# Reviewing a nanobody against a Herbaspirillum CHAD domain protein

The starting design was a 126-residue nanobody (VHH), set against a largely helical site on a CHAD domain-containing protein from Herbaspirillum. The target sequence may represent just one domain of that protein.

Target: MERRRALLDSLVALKGAHEQATVVLSGIMIDAVRASKGSGAVPQVKAMRAYRKAIKTLKIQCLQVEMVLAELDKPGLPE

Starting design: QVQLVESGGGLVQAGDSLRLSCAASGRTFGNYAMGWFRQALGKEREFVAVIIWAYDRTYYTDSVKGRFTISRDNAKNTVYLQMNSLKPEDTAVYYCARIPEPYLEDDKIKVIDPYWGQGTQVTVSS

The predicted pose of the binder on its target:
Amino acid sequence: MERRRALLDSLVALKGAHEQATVVLSGIMIDAVRASKGSGAVPQVKAMRAYRKAIKTLKIQCLQVEMVLAELDKPGLPE
Amino acid sequence: QVQLVESGGGLVQAGDSLRLSCAASGRTFGNYAMGWFRQALGKEREFVAVIIWAYDRTYYTDSVKGRFTISRDNAKNTVYLQMNSLKPEDTAVYYCARIPEPYLEDDKIKVIDPYWGQGTQVTVSS
């Protein structure tokens, strides 16, 4: 039960990080498409910085899930 | 699940202001995109405003630009819609939404798989 809860919690965090990255990229793409049509400004530099930060968080959450899964593979360990 | 609770609607006169609030709660709560849609009687729900929390990028439908302002409070997990210079045509049920993926289609902002609140009525009399 506790090990299954830890896995679920880590996957929920990973999903949240993925959604944050997706939303930031969506804003960048909206601005880029409008700019390519001459109907808006190019994406802001701060949007790319936000995306880079979101990607860093996503990589950290991927590692967290990997570590939880590795612990679940170990026989006899509490977790 | 995400739970969204809107408040602040009511009956006002044309030219008045209202501030809508949307408190978000739940296990998957996070700093994504949050927005407002509205549905007038006999019409389809339409996009009003969205904020991308990570860098405060906002988008508005044309009819509300310059009159409405979307904002957020991270500490309270709350999104606001400040509605100034209200017109009778702004009369609608206003829905808060958590928006996992906004996108552009035919120069209009659309959404994929939004999570809706229950709505709050705004009525603007002339």

Every structure and outcome here was computed, and no binding was measured. Residues are numbered sequentially along each chain, not by an antibody scheme.

The nanobody's CDR1 lay against the target's Glu19, Gln20 and Val23. CDR2 reached Val23, Gly27, Ile30, Asp31 and a patch formed by Lys46, Ala47 and Ala50, while CDR3 ran from the target's Glu19 to its Lys37. Each trial changed the binder and was compared with the incumbent, the best design up to that point.

## Trial 1: Arg98 to Lys

Arg98 in CDR3 formed a salt bridge with the target's Glu19. The change to Lys was predicted to be neutral, and the incumbent stayed. Lysine kept the charge but made no lasting contact with the target, suggesting that this salt bridge contributed little.

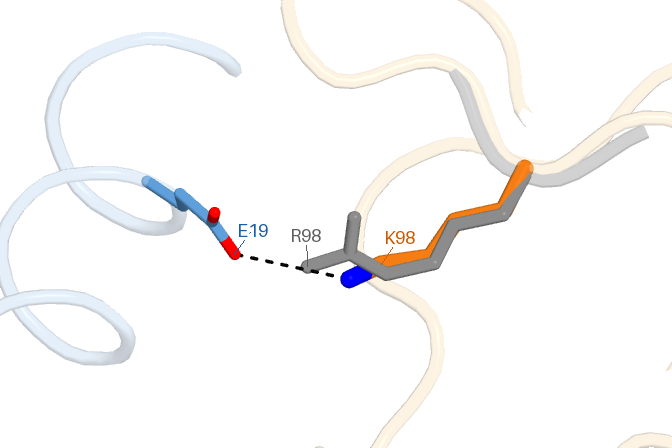
Arg98 to Lys beside Glu19, with the old side chain in gray, the new one in orange and target residues in blue. These views use one predicted model apiece and draw its polar contacts as dashes; a bond that most other predictions lack is treated as absent in the text.

## Trial 2: Tyr59 to Pro

Tyr59 in CDR2 hydrogen-bonded to the target's Gly27 backbone and to Asp31, and rested against Ile30 and Asp31. Against the incumbent, the Pro variant lost heavily on predicted affinity. It could not be placed reliably on the target. Proline lacks both ring surface and a hydroxyl to match tyrosine's, and may also have distorted the backbone.

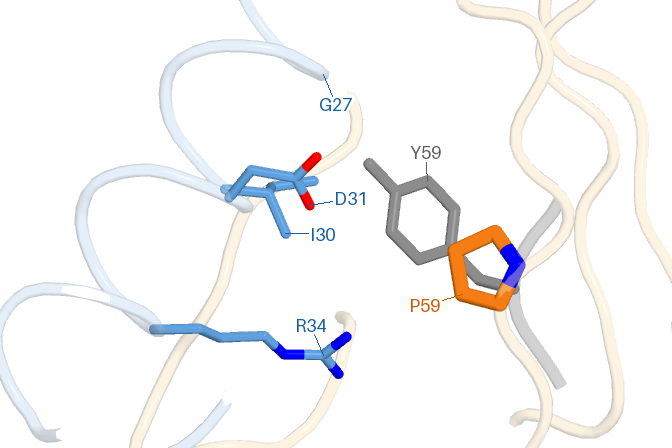
Tyr59 to Pro, with the target's Gly27, Ile30, Asp31 and Arg34.

## Trial 3: Glu101 to Leu

Glu101 in CDR3 leaned on the target's Thr22. Predicted binding was enhanced by Leu, and this variant became the incumbent. Leucine only grazed Thr22 and Ser26. Elsewhere, the binder's Gly30 gained a backbone hydrogen bond to Gln20, its Tyr55 reached Val24, and its Arg98 salt bridge dropped out. Removing a charge with no partner on the target may have mattered more than any packing by leucine.

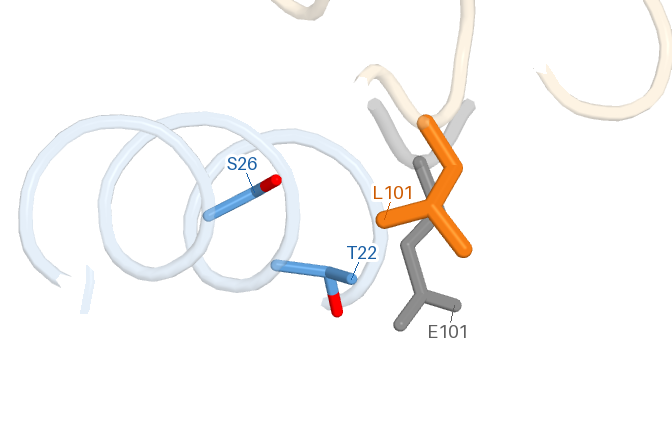
Glu101 to Leu, with the target's Thr22 and Ser26.

## Trial 4: Ala33 to Gly

Ala33 in CDR1 now made only light contact with the target's Val23. The Gly variant was predicted to bind worse than the incumbent and was dropped. Glycine brushed Val23 much as alanine had, so the contacts did not explain the loss.

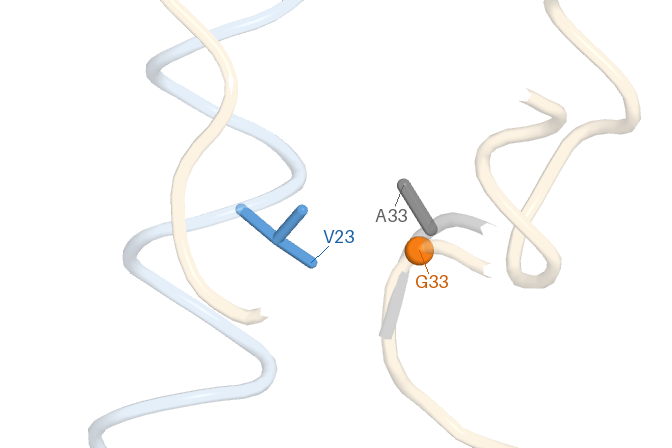
Ala33 to Gly, with the target's Val23.

## Trial 5: Ala33 to Gly and Trp53 to Leu

Ala33 brushed the target's Val23, while Trp53 in CDR2 had no persistent target contact. The model gave improved binding for the pair, and both changes were carried forward.

Gly33 still only skimmed Val23, and Leu53 had no regular partner on the target. Around them, the binder's Ile52 gained contact with Val23, Tyr32 traded a hydrogen bond to Glu19 for packing against Gln20, and Asn31 replaced Gly30 in the backbone hydrogen bond to Gln20. Because Gly33 alone had been a setback, Leu53 evidently mattered, perhaps by letting the loops settle differently. Whether it would have helped alone was not tested.

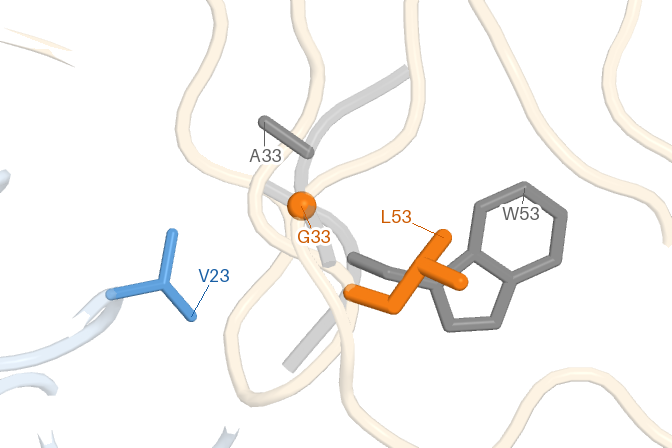
Ala33 to Gly together with Trp53 to Leu, with the target's Val23.

## Trial 6: Ile52 to Thr

Ile52 in CDR2 covered the target's Val23 and Val24. The change to Thr was a large predicted setback, leaving no dependable placement. Threonine is similarly branched but smaller and polar, probably a poor match for two valines.

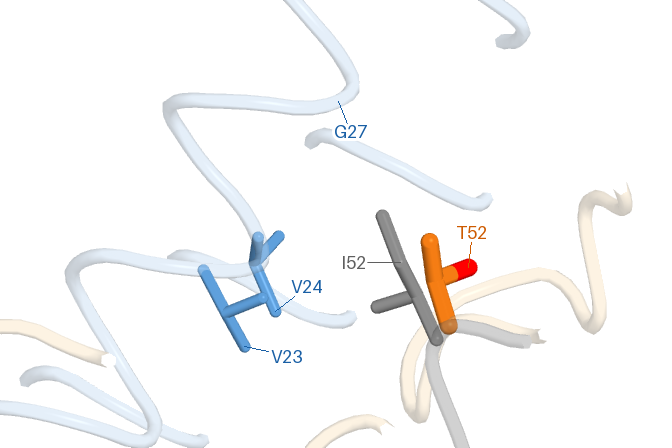
Ile52 to Thr, overlaid on the earlier pose, with the target's Val23, Val24 and Gly27.

## Trial 7: Ile109 to Thr

Ile109 in CDR3 sat against the target's Ile30. The Thr variant fell far behind the incumbent on predicted affinity, and its position on the target was uncertain. The likely cost was a weakened hydrophobic contact, though isoleucine may also have supported the loop's shape.

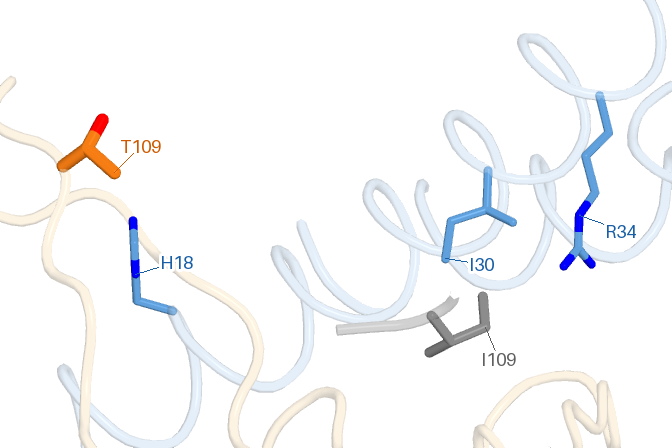
Ile109 to Thr, overlaid on the earlier pose, with the target's His18, Ile30 and Arg34.

## Trial 8: Arg98 to Trp

In this incumbent, Arg98 again paired with the target's Glu19. Predicted binding was greatly diminished by Trp, and arginine stayed. Tryptophan found no stable target contact. The binder's Ile52 lost Val24, and CDR1 reverted to its earlier contacts with Glu19 and Gln20. Since lysine had given up the same salt bridge without penalty, the bulky ring or the missing positive charge was the more plausible cause.

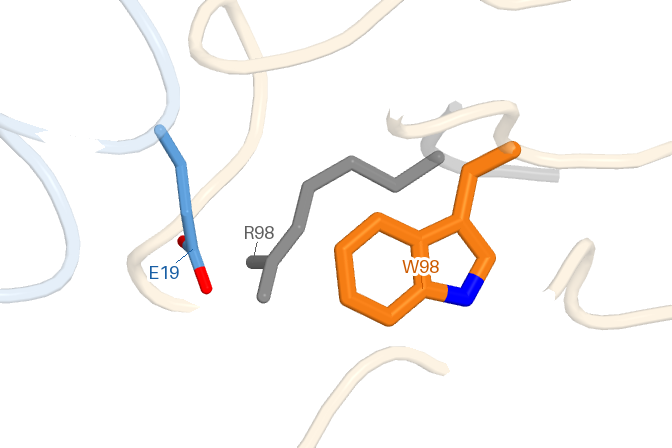
Arg98 to Trp, with the target's Glu19.

## Trial 9: Pro102 to Met

Pro102 in CDR3 lay against the target's Val23, Ser26 and Ile30. The Met variant was predicted to bind better and took over as the incumbent.

Methionine kept contact with Ser26 and Ile30 and made a backbone hydrogen bond to Ser26. The binder's Pro100 gained backbone hydrogen bonds to Thr22 and Val23, and its Asp107 exchanged a salt bridge with Lys37 for a backbone hydrogen bond to Arg34. Releasing proline's ring constraint probably let CDR3 fit the helix more closely.

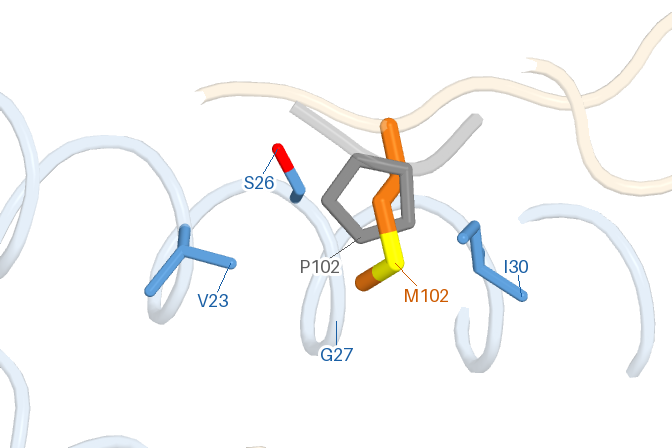
Pro102 to Met, with the target's Val23, Ser26, Gly27 and Ile30.

## Trial 10: Ile109 to Thr

With Met102 in place, Ile109 still touched the target's Ile30. The model again gave severely impaired binding for Thr, with no trustworthy placement. The same result in two backgrounds strengthened the case for a hydrophobic side chain here.

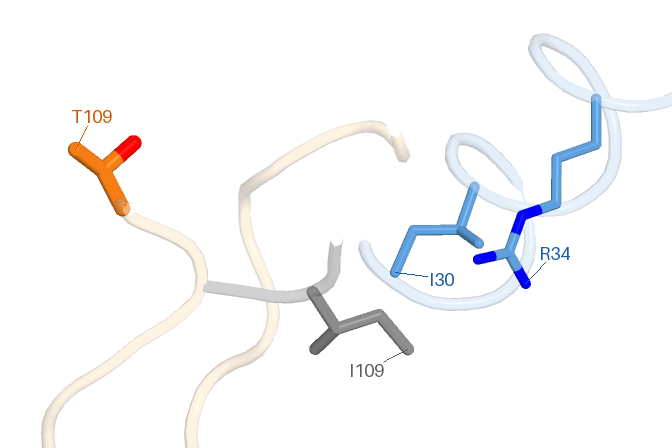
Ile109 to Thr, overlaid on the earlier pose, with the target's Ile30 and Arg34.

## Trial 11: Gly33 to Ile

Gly33 in CDR1 made glancing contact with the target's Val23. The change to Ile was a major predicted setback and was discarded. Isoleucine did press against Val23, and a few contacts appeared elsewhere, but the binder's Tyr32 lost its packing against Gly16, Glu19 and Gln20. A position that had accommodated alanine and glycine probably lacked room for a branched side chain.

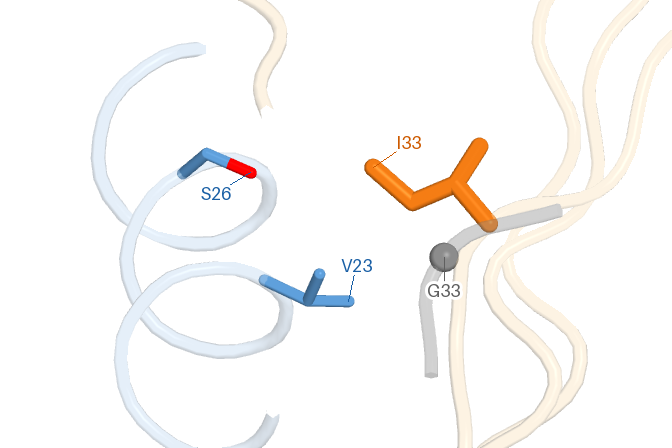
Gly33 to Ile, with the target's Val23 and Ser26.

## Trial 12: Tyr55 to Ser

Tyr55 in CDR2 spanned the target's Val24, Lys46, Ala47 and Ala50. The Ser variant lost badly to the incumbent on predicted affinity, and no convincing pose emerged. Serine retained a hydroxyl, so the ring's coverage of this mostly nonpolar patch was probably what counted.

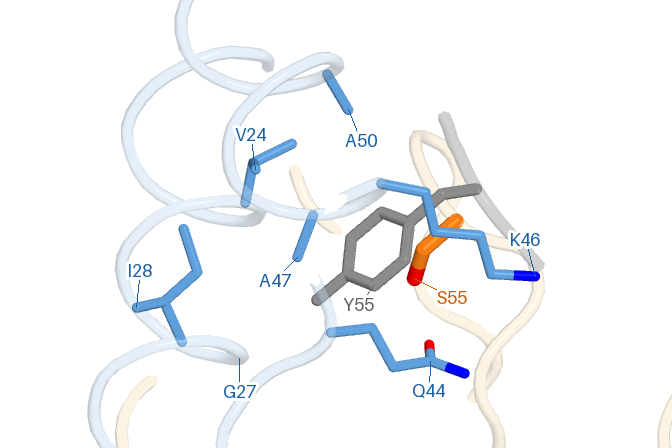
Tyr55 to Ser, overlaid on the earlier pose, with target residues including Val24, Lys46, Ala47 and Ala50.

## Trial 13: Tyr59 to Ile

Tyr59 rested on the target's Gly27, Ile30 and Asp31, hydrogen-bonding to Gly27 and Asp31. Predicted binding was diminished by Ile, so tyrosine remained. Isoleucine only grazed Ile30 and Arg34, and the binder's Asp107 swung from Arg34 back to Lys37. Unlike proline, isoleucine left a recognizable pose, but it apparently could not replace tyrosine's reach and hydrogen bonding.

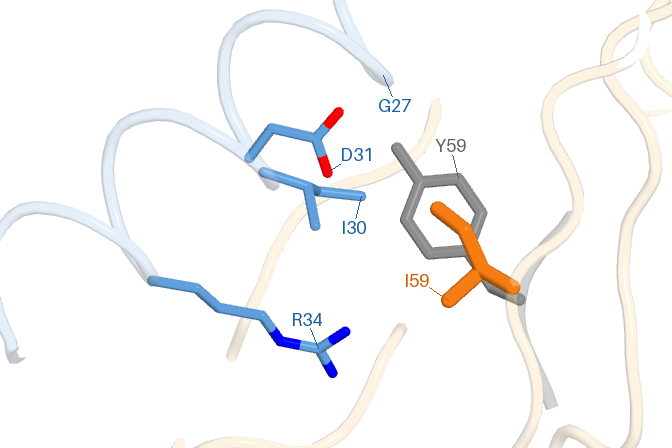
Tyr59 to Ile, with the target's Gly27, Ile30, Asp31 and Arg34.

## Trial 14: Arg57 to Tyr and Tyr115 to Thr

Arg57 in CDR2 formed a salt bridge with the target's Asp31. Tyr115 in CDR3 hydrogen-bonded to the target's Lys15 and Glu19 and lay against Glu19. The double variant was predicted to bind far worse and was not kept.

The pose shifted, with Tyr57 against Val24 and Ala50 and Thr115 making no consistent target contact. The binder's Tyr32 lost its packing, and its Arg27 came near the target's like-charged Arg5. Losing polar anchors at both ends of the site may have allowed the slip, but neither change could be blamed alone.

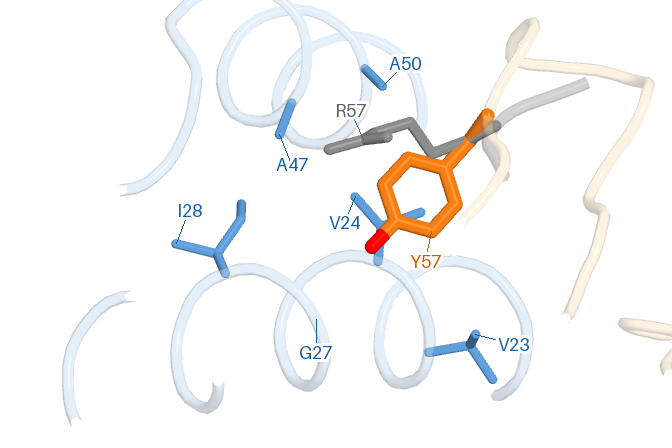
Arg57 to Tyr, with the old binder overlaid on the new pose and target residues including Val24 and Ala50.

## Trial 15: Asn31 to Thr

Asn31 in CDR1 made a backbone hydrogen bond to the target's Gln20. The model gave impaired binding for Thr, and the incumbent stood. Threonine touched Gln20 without that bond, and the binder's Tyr32 came away from Glu19 and Gln20. Branching close to the backbone may have altered the loop's shape.

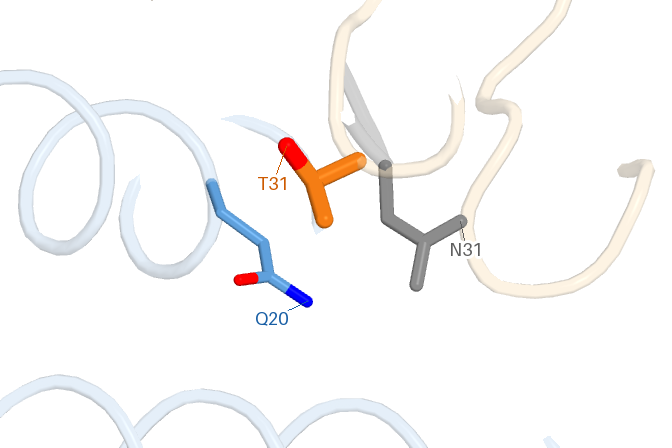
Asn31 to Thr, with the target's Gln20.

## Trial 16: Tyr55 to Gly and Leu101 to Phe

Tyr55 covered the target's Val24, Lys46, Ala47 and Ala50, while Leu101 lightly touched Thr22 and Ser26. Together the changes were a large predicted setback, with no reliable placement. Given the serine result, removing the Tyr55 ring could have been enough, leaving the effect of Phe101 unknown.

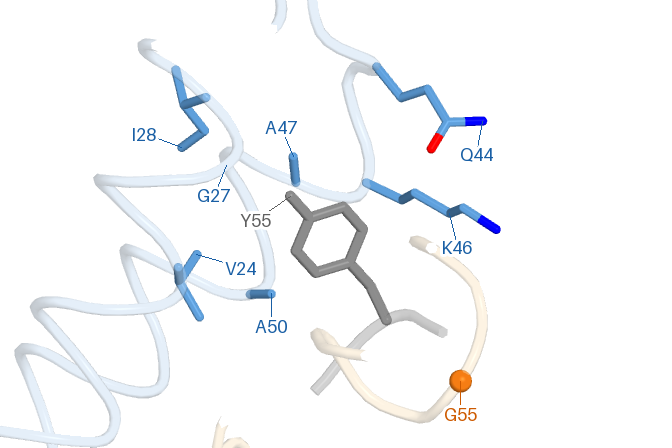
Tyr55 to Gly, overlaid on the earlier pose, with target residues including Val24, Lys46, Ala47 and Ala50.

## The final design

The best design came from trial 9 and carried Ala33 to Gly, Trp53 to Leu, Glu101 to Leu and Pro102 to Met. It was predicted to bind far better than the start, with a confidently modelled interface.

Final design: QVQLVESGGGLVQAGDSLRLSCAASGRTFGNYGMGWFRQALGKEREFVAVIILAYDRTYYTDSVKGRFTISRDNAKNTVYLQMNSLKPEDTAVYYCARIPLMYLEDDKIKVIDPYWGQGTQVTVSS

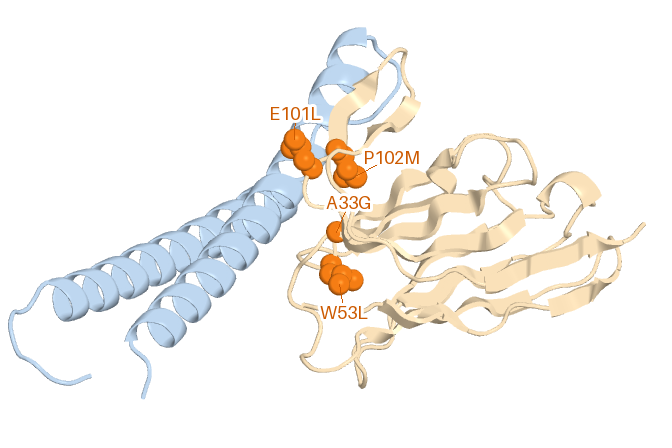
The final complex, with the target in pale blue, the binder in pale orange and side chains that differ from the start as orange spheres.

## What this target wants

The predictions favored hydrophobic cover for the target's nonpolar surface: the binder's Ile52 over Val23 and Val24, Ile109 against Ile30, and the Tyr55 ring across Val24, Lys46, Ala47 and Ala50. Smaller, polar replacements fared very poorly at each. Position 59 favored tyrosine, which combined packing with hydrogen bonds to the target's Gly27 and Asp31.

In CDR3, the predictions preferred uncharged Leu to Glu at 101 and flexible Met to Pro at 102. Position 98 accepted Arg or Lys, but not Trp. In CDR1, they favored Asn31 and a small residue at 33, with Gly an advantage only alongside Leu53. Branched replacements at 31 and 33 displaced the binder's Tyr32 and look best avoided. Arg57 and Tyr115 seem worth keeping, although they were only tested together.